Comparing nanobody variants against YfcL

The target is YfcL, a small protein from the bacterial family Colwelliaceae. The site in question is made of helical surfaces, together with loops near both ends of the chain.

Target sequence: MSNNSNNSNIASNLLTSVADFYQYLDGLFDLDDTDSDTLFAGGYLRGLLSLVATKFGDESQAISSALIEEVNEKITQAKTELSPQDHAIVTNFWLKVQQRFPL

The binder is a nanobody, a single antibody domain whose framework carries three binding loops, CDR1, CDR2 and CDR3.

Starting sequence: QVQLQESGGGLVQPGGSLRLSCAASGFTSDIIRESWVRQAPGEGREWVSVIMVLEDEIYYVDSVKGRFTIARDNVKNTLYLLMDSLKSDDTAVYYCAKYEMLRGGRSRDYWGQGTQVTVSS

Co-folded model of the target and the binder:
């Protein structure tokens, strides 16, 4: 059973702005049962996004296809700094998050 | 060529039912989100229902909960919206939209042309 009172509502489960995305990522650390892989991937993506998103605007910007493509490229490049296991963890999390972008 | 084709709209009385269909073809990669979006005259787009495929989660906008059901037939490659207890406020063009994850990190959001639903008292 989900503990999130918003889990059945579309408005609470879609991420429309970079600020929404930051809040989602930061909020993972507030959930009781978030597993260590998700916390790792969330933290990694949060740092990466902070660098990438500044190219496109401030936090109020909408999540765009261009932003998504840039994040994809940076995650591919992360193979040079992450173990294969850690890279797979980050990649899998990123795929799940993309479902939430109402482009 | 990717194609999404909606059907099943029409004119119905309040309290009536409709089943919308979205037939899909031409996708070569995984679809990771499937959705119905509606637009009433003079209004913005409203996300009605969404399937988060990778998490196997389904969401609805509050105004349709308990009345609408999103469903997928994998054999027919068709997405459905089962609409019961229709109200005049449900009058809109209904679009099928799907998010495809392509190889190489590219992604695309595809939209059909829409099907009109009119609920007239």
């Amino acid at each position: 059973m989900s503990n999130n009172s918003n889990n059945s509502n579309i408005a609470s489960n879609l991420l429309t702005s970079v600020a929404d995305f930051y809040q989602y990522l930061d909020g993972l650390f507030d959930l009781d049962d978030t597993d260590s892989d998700t916390l790792f991937a969330g933290g990694y993506l949060r740092g990466l996004l902070s660098l990438v998103a500044t190219k496109f605007g401030d936090e109020s910007q909408a999540i765009s296809s261009a932003l998504i493509e840039e994040v994809n490229e940076k995650i591919t490049q992360a193979k040079t700094e992450l173990s294969p296991q850690d890279h797979a963890i980050v990649t899998n999390f990123w795929l799940k998050v993309q479902q939430r972008f109402p482009l | 060529q990717v194609q999404l084709q909606e059907s099943g709209g029409g004119l119905v009385q309040p309290g009536g039912s409709l089943r919308l269909s979205c037939a899909a073809s031409g996708f070569t990669s995984d679809i990771i989100r499937e959705s119905w979006v509606r637009q009433a005259p003079g209004e913005g787009r409203e996300w009605v229902s969404v399937i988060m495929v990778l998490e196997d989660e389904i969401y609805y906008v509050d105004s349709v909960k308990g009345r609408f059901t999103i469903a997928r037939d994998n054999v027919k490659n068709t997405l459905y919206l089962l609409m019961d207890s229709l109200k005049s406020d449900d009058t809109a063009v209904y679009y099928c939209a799907k998010y495809e994850m392509l190889r190489g990190g590219r992604s695309r959001d595809y939209w059909g042309q829409g099907t009109q639903v009119t609920v007239s008292s």

Every structure and outcome here comes from computation, not from a laboratory measurement. Residues are numbered sequentially along each chain, not by an antibody scheme. Substitutions are always in the binder, and each mutant is built on the best design so far.

The first mutant changes Arg33 to Phe in CDR1 and Met52 to Phe in CDR2, and is predicted to bind far more weakly than the start. Arg33 originally hydrogen bonds to the backbone of target Phe101, while Met52 rests against target Gln99 and Arg100. A phenyl ring cannot supply that hydrogen bond, but the mutant has no reliable modelled placement, and either substitution could be responsible.

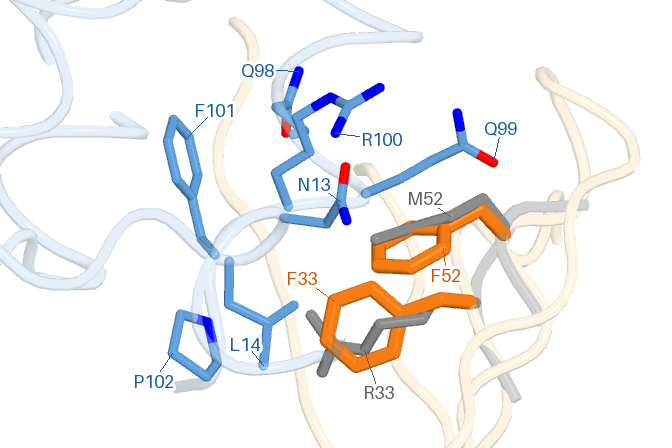
Arg33 to Phe and Met52 to Phe, overlaid on the earlier pose, with old side chains gray, new ones orange and target residues, including Gln99, Arg100 and Phe101, blue. These views use one predicted model apiece and draw its polar contacts as dashes; the description keeps to bonds found in a majority of the models.

With Arg106 to Gly and Ser107 to Val, both in CDR3, the predicted hold on the target is far firmer. Ser107 only grazes target Gln98, whereas valine's branched, nonpolar side chain settles against it. Position 106 makes only glancing contact before and after. Nearby, binder Tyr99 trades its hydrogen bond to target Gln98 for one to the backbone of target Phe101. Better packing is a plausible cause, though neither substitution is tested alone. Both carry forward.

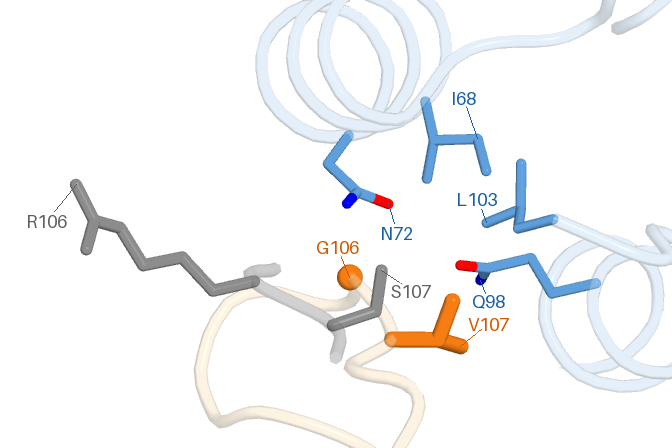
Arg106 to Gly and Ser107 to Val, with target Ile68, Asn72 and Gln98.

For Tyr99 to Lys in CDR3, the bottom line is improved predicted binding. The tyrosine lies against target Gln98, Gln99, Phe101 and Leu103 and hydrogen bonds to the target backbone. Lysine keeps only the packing on the glutamines, so the contacts do not explain the gain. Lys99 is kept.

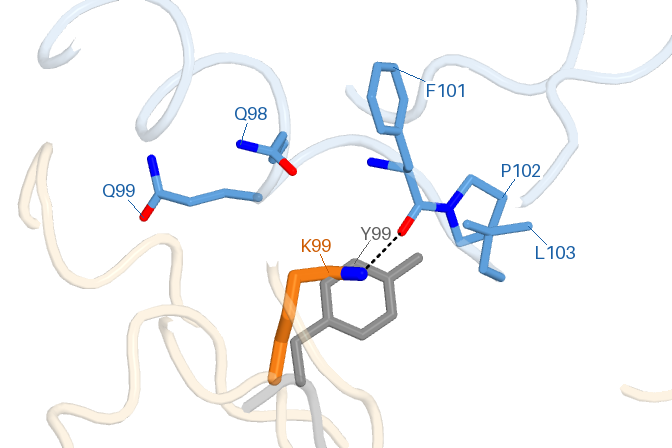
Tyr99 to Lys, with target Gln98, Gln99, Phe101 and Leu103.

The outcome of Arg33 to Phe with Glu55 to Gly is a large predicted loss of binding. Arg33 hydrogen bonds to the backbone of target Gln99 and Phe101. Glu55, in CDR2, touches target Lys96, hydrogen bonds to target Gln99 and forms a salt bridge with target Arg100. The mutant cannot be placed with confidence, but neither replacement has the chemistry for those polar links.

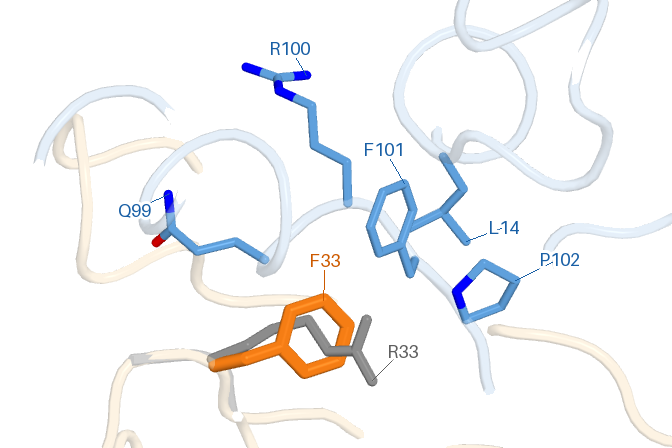
Arg33 to Phe, overlaid on the earlier pose, with target Gln99, Arg100 and Phe101.

Changing Val50 to Ala and Tyr59 to Leu in CDR2 brings no real change in predicted binding. Alanine barely reaches target Ile10, which valine packs against. Leucine loses the tyrosine's hydrogen bond to target Asn13 but still covers target Ser8, Ile10 and Asn13, suggesting that this bond is dispensable. Neither substitution is kept.

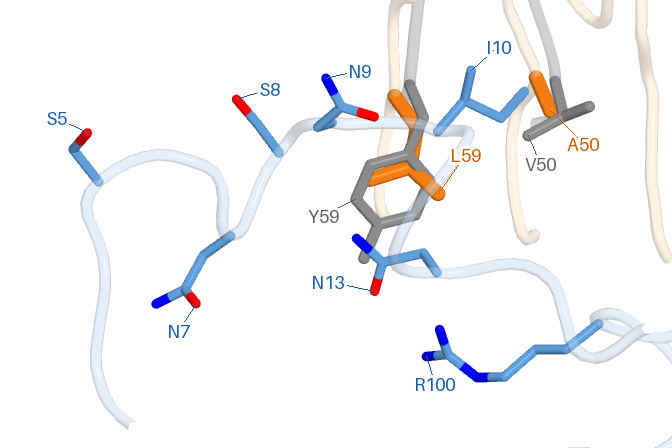
Val50 to Ala and Tyr59 to Leu, with target Ser8, Ile10 and Asn13.

With Val50 to Tyr and Leu54 to Lys in CDR2, the binder is predicted to fall far short of the best design so far. Val50 contacts target Ile10, and Leu54 nestles against target Leu95, Lys96 and Gln99. Tyrosine may be too bulky, or the new lysine may be repelled by target Lys96, but there is no trustworthy pose to check either idea.

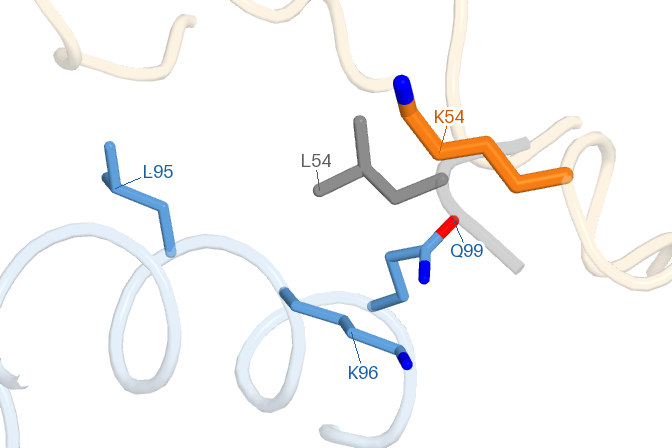
Leu54 to Lys, with target Leu95, Lys96 and Gln99.

The mutant combining Tyr59 to Ser and Val107 to Gln is expected to bind much more weakly. The small serine gives up packing on target Ser8 and Ile10 and hydrogen bonds to target Ser12 and Asn13, while Gln107 still meets target Gln98. The whole binder shifts, gaining framework contacts but losing the salt bridge from its Glu55 to target Arg100. The new contacts apparently do not make up for the old ones.

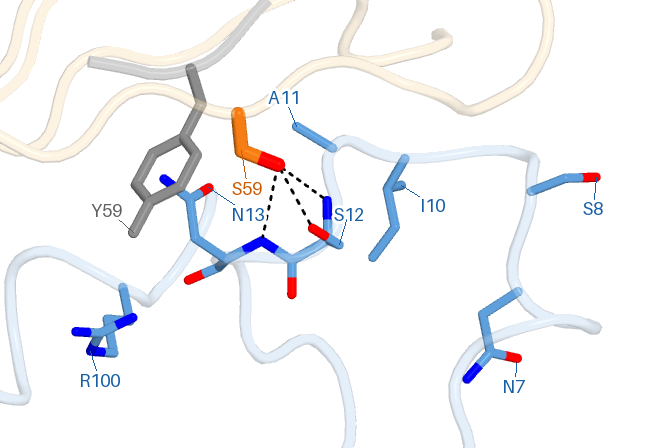
Tyr59 to Ser, with target Ser8, Ile10, Ser12 and Asn13.

Judged against the best design so far, Arg103 to Ser leaves the modelled hold neither firmer nor looser. Neither residue at this CDR3 position makes lasting contact with the target, which probably explains the indifference. Arg103 stays.

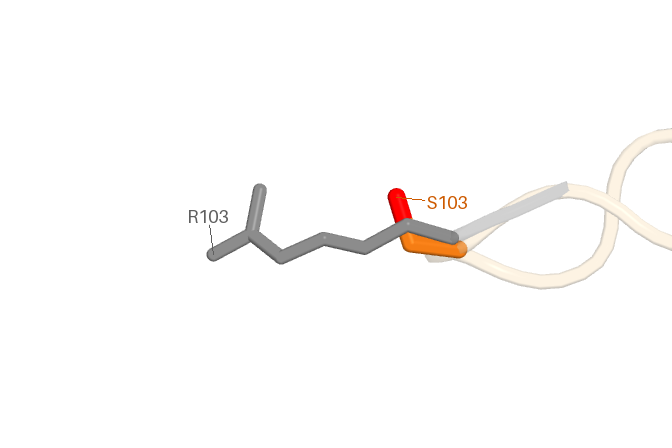
Arg103 to Ser, with the old binder overlaid on the new pose and no target residue close enough to draw.

The verdict on Met52 to Phe with Glu55 to Gly is far poorer predicted binding. Phe52 keeps methionine's contacts with target Gln99 and Arg100 and adds target Asn13 and Leu14. Gly55, however, loses all of glutamate's interactions, including the salt bridge. The missing charge pair may outweigh the extra packing, or the ring itself may fit badly.

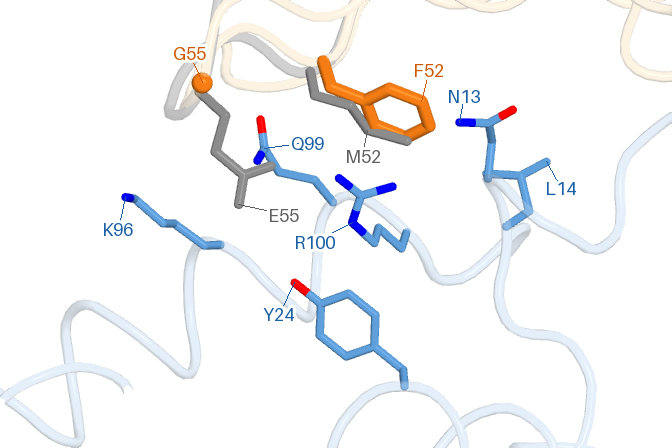
Met52 to Phe and Glu55 to Gly, with target Asn13, Leu14, Lys96, Gln99 and Arg100.

The result of Met52 to Tyr with Glu55 to Trp is a steep drop in computed binding. A flexible side chain and a negative one, both beside target Gln99 and Arg100, give way to large, uncharged rings. Crowding and the loss of charge are likely problems, although no dependable pose emerges.

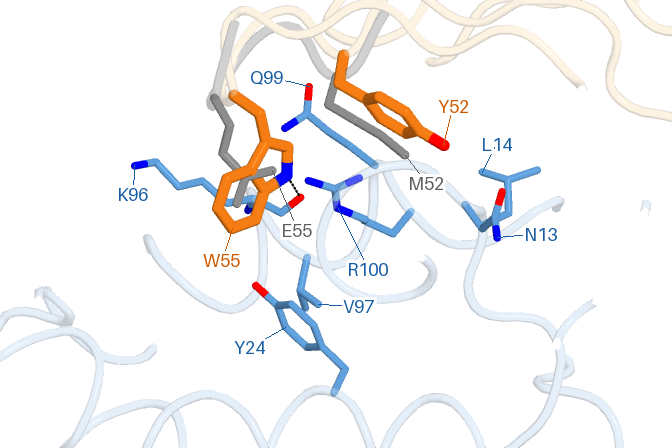
Met52 to Tyr and Glu55 to Trp, with target Lys96, Gln99 and Arg100.

Arg33 to Glu, on its own, is a large regression in predicted binding, and leaves the binder's placement uncertain. Arginine can donate hydrogen bonds to backbone carbonyls, such as those of target Gln99 and Phe101. Negatively charged glutamate cannot, and neither can phenylalanine, so a need for a donor would fit every mutant at this position.

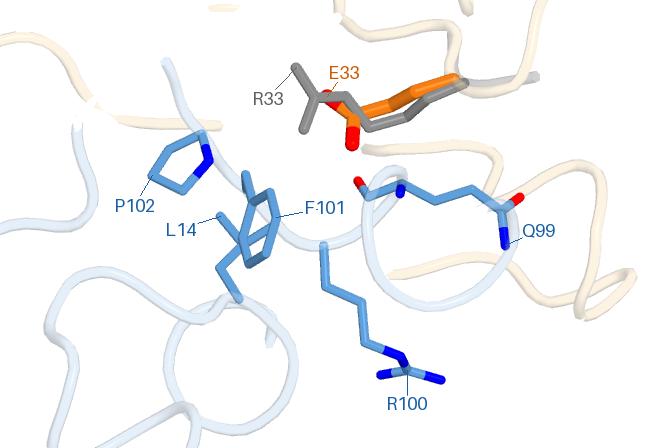
Arg33 to Glu, overlaid on the earlier pose, with target Gln99, Arg100 and Phe101.

With Val53 to Trp in CDR2 and Gly106 to Arg in CDR3, the mutant is predicted to outbind the best design so far. Position 53 hydrogen bonds to target Gln99 through its backbone with either side chain. Gly106 only brushes the target, but the returning arginine now forms a salt bridge with target Glu69 and leans on target Asn72. Binder Gly105 also gains a backbone hydrogen bond to target Trp94. The contacts point toward arginine, though tryptophan may contribute, and both carry forward.

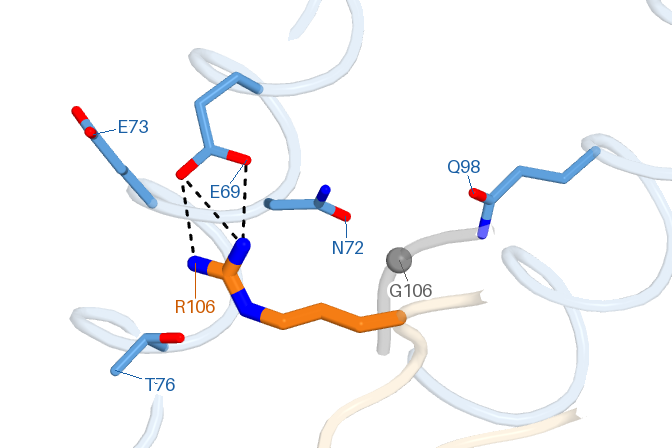
Gly106 to Arg, with target Glu69, Asn72 and Gln98.

A mutant changing only Met52 to Gln is predicted to bind far more weakly, and has no convincing pose. Glutamine is about as long as methionine but more polar. This suggests that the position needs a greasy surface to lay against the carbon stretches of target Gln99 and Arg100.

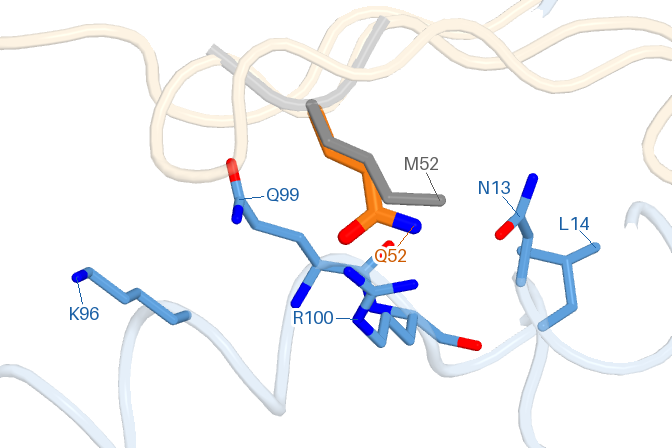
Met52 to Gln, overlaid on the earlier pose, with target Gln99 and Arg100.

After Ile32 to Leu in CDR1 and Arg106 to Gly, the modelled hold is much looser. Leu32 retains isoleucine's contact with target Leu95 and adds target Gln99. Gly106 lets go of target Glu69 and Asn72, and binder Gly105 loses its hydrogen bonds to target Trp94 and Gln98. A less well anchored CDR3 is a reasonable explanation, but leucine may share the blame.

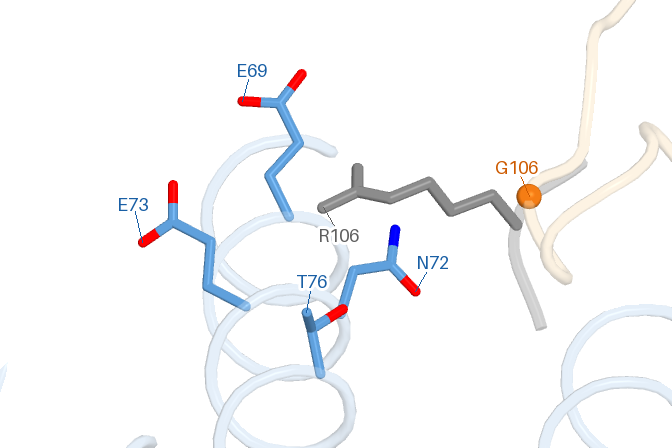
Arg106 to Gly, with target Glu69, Asn72, Glu73 and Thr76.

For Leu54 to Met, predicted binding is essentially unaffected. Methionine reproduces leucine's packing on target Leu95, Lys96 and Gln99, and the backbone hydrogen bond to that glutamine persists. Either hydrophobic side chain seems to serve, and Leu54 stays.

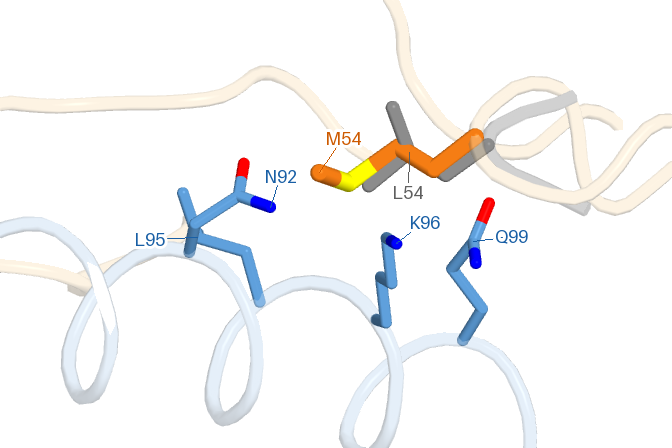
Leu54 to Met, with target Leu95, Lys96 and Gln99.

The outcome of Ile58 to Thr in CDR2 with Arg106 to Gly is a loss of predicted binding. Ile58 only skims target Ile10, and threonine makes no consistent contact. Replacing Arg106 again removes the salt bridge to target Glu69, and the bond from binder Gly105 to target Trp94 also goes. The repetition supports a role for arginine without isolating it.

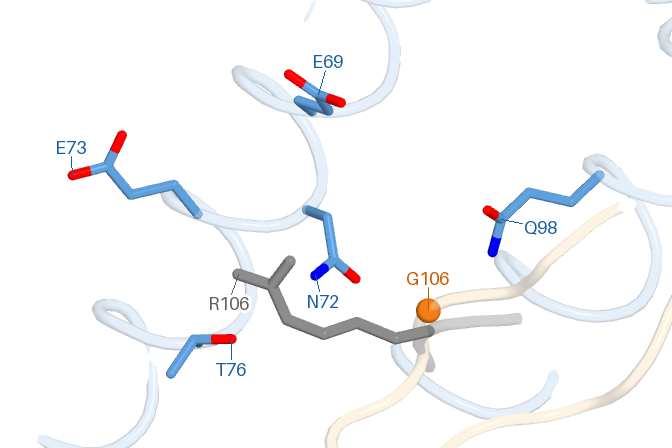
Arg106 to Gly, with target Glu69, Asn72 and Gln98.

Val50 to Ser with Gly104 to Ser is a major step back in predicted binding. By now Val50 only lightly touches target Leu14 and Gln99, as Gly104 in CDR3 does target Ile75 and Thr91. The mutant has no reliable pose, and such faint contacts do not explain the loss. It is set aside.

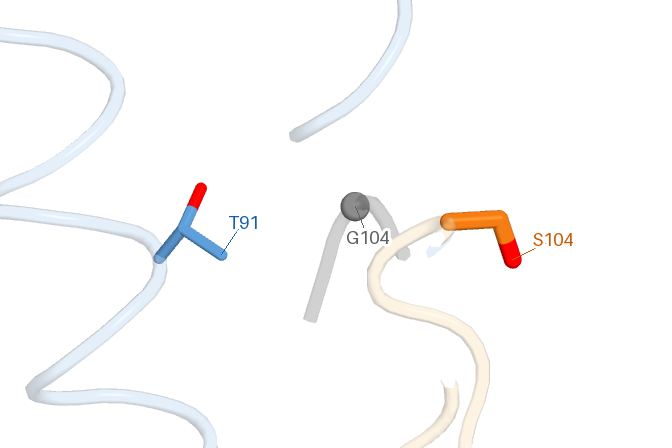
Gly104 to Ser, overlaid on the earlier pose, with target Thr91.

The best design overall differs from the start by Val53 to Trp, Tyr99 to Lys and Ser107 to Val, with position 106 back at arginine. It ranks far above the start in predicted binding, and its interface is modelled with confidence.

Final sequence: QVQLQESGGGLVQPGGSLRLSCAASGFTSDIIRESWVRQAPGEGREWVSVIMWLEDEIYYVDSVKGRFTIARDNVKNTLYLLMDSLKSDDTAVYYCAKKEMLRGGRVRDYWGQGTQVTVSS

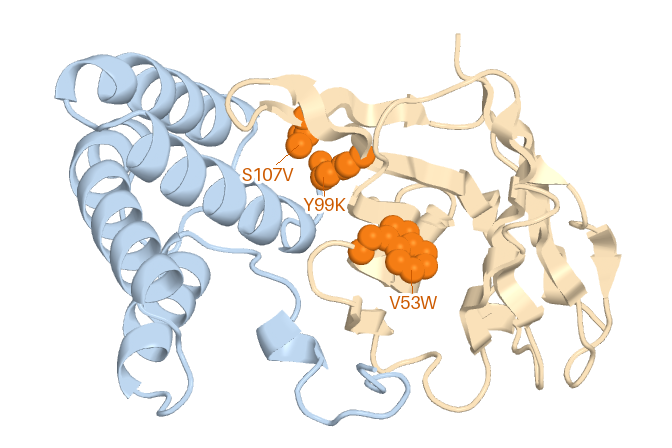
The whole final complex, with the target pale blue, the binder pale orange and the side chains that differ from the start as orange spheres.

The predictions favor a binder that grips the target from Leu95 to the end of its chain. On the binder, that means Arg33 to donate hydrogen bonds to the target backbone, flexible, nonpolar Met52, leucine or methionine at 54, and acidic Glu55 and Glu57 facing target Arg100. In CDR3 they prefer lysine to tyrosine at 99 and, on evidence from paired substitutions, valine at 107 against target Gln98 and arginine at 106 reaching target Glu69. Position 59 appears to want enough bulk to cover target Ile10, as tyrosine and leucine do.

The clearest things to avoid are glutamate at 33 and glutamine at 52. Aromatic rings at 33, 50 or 52, lysine at 54, serine at 59 and removal of the acid at 55 also look unfavorable, though each is seen only alongside another substitution.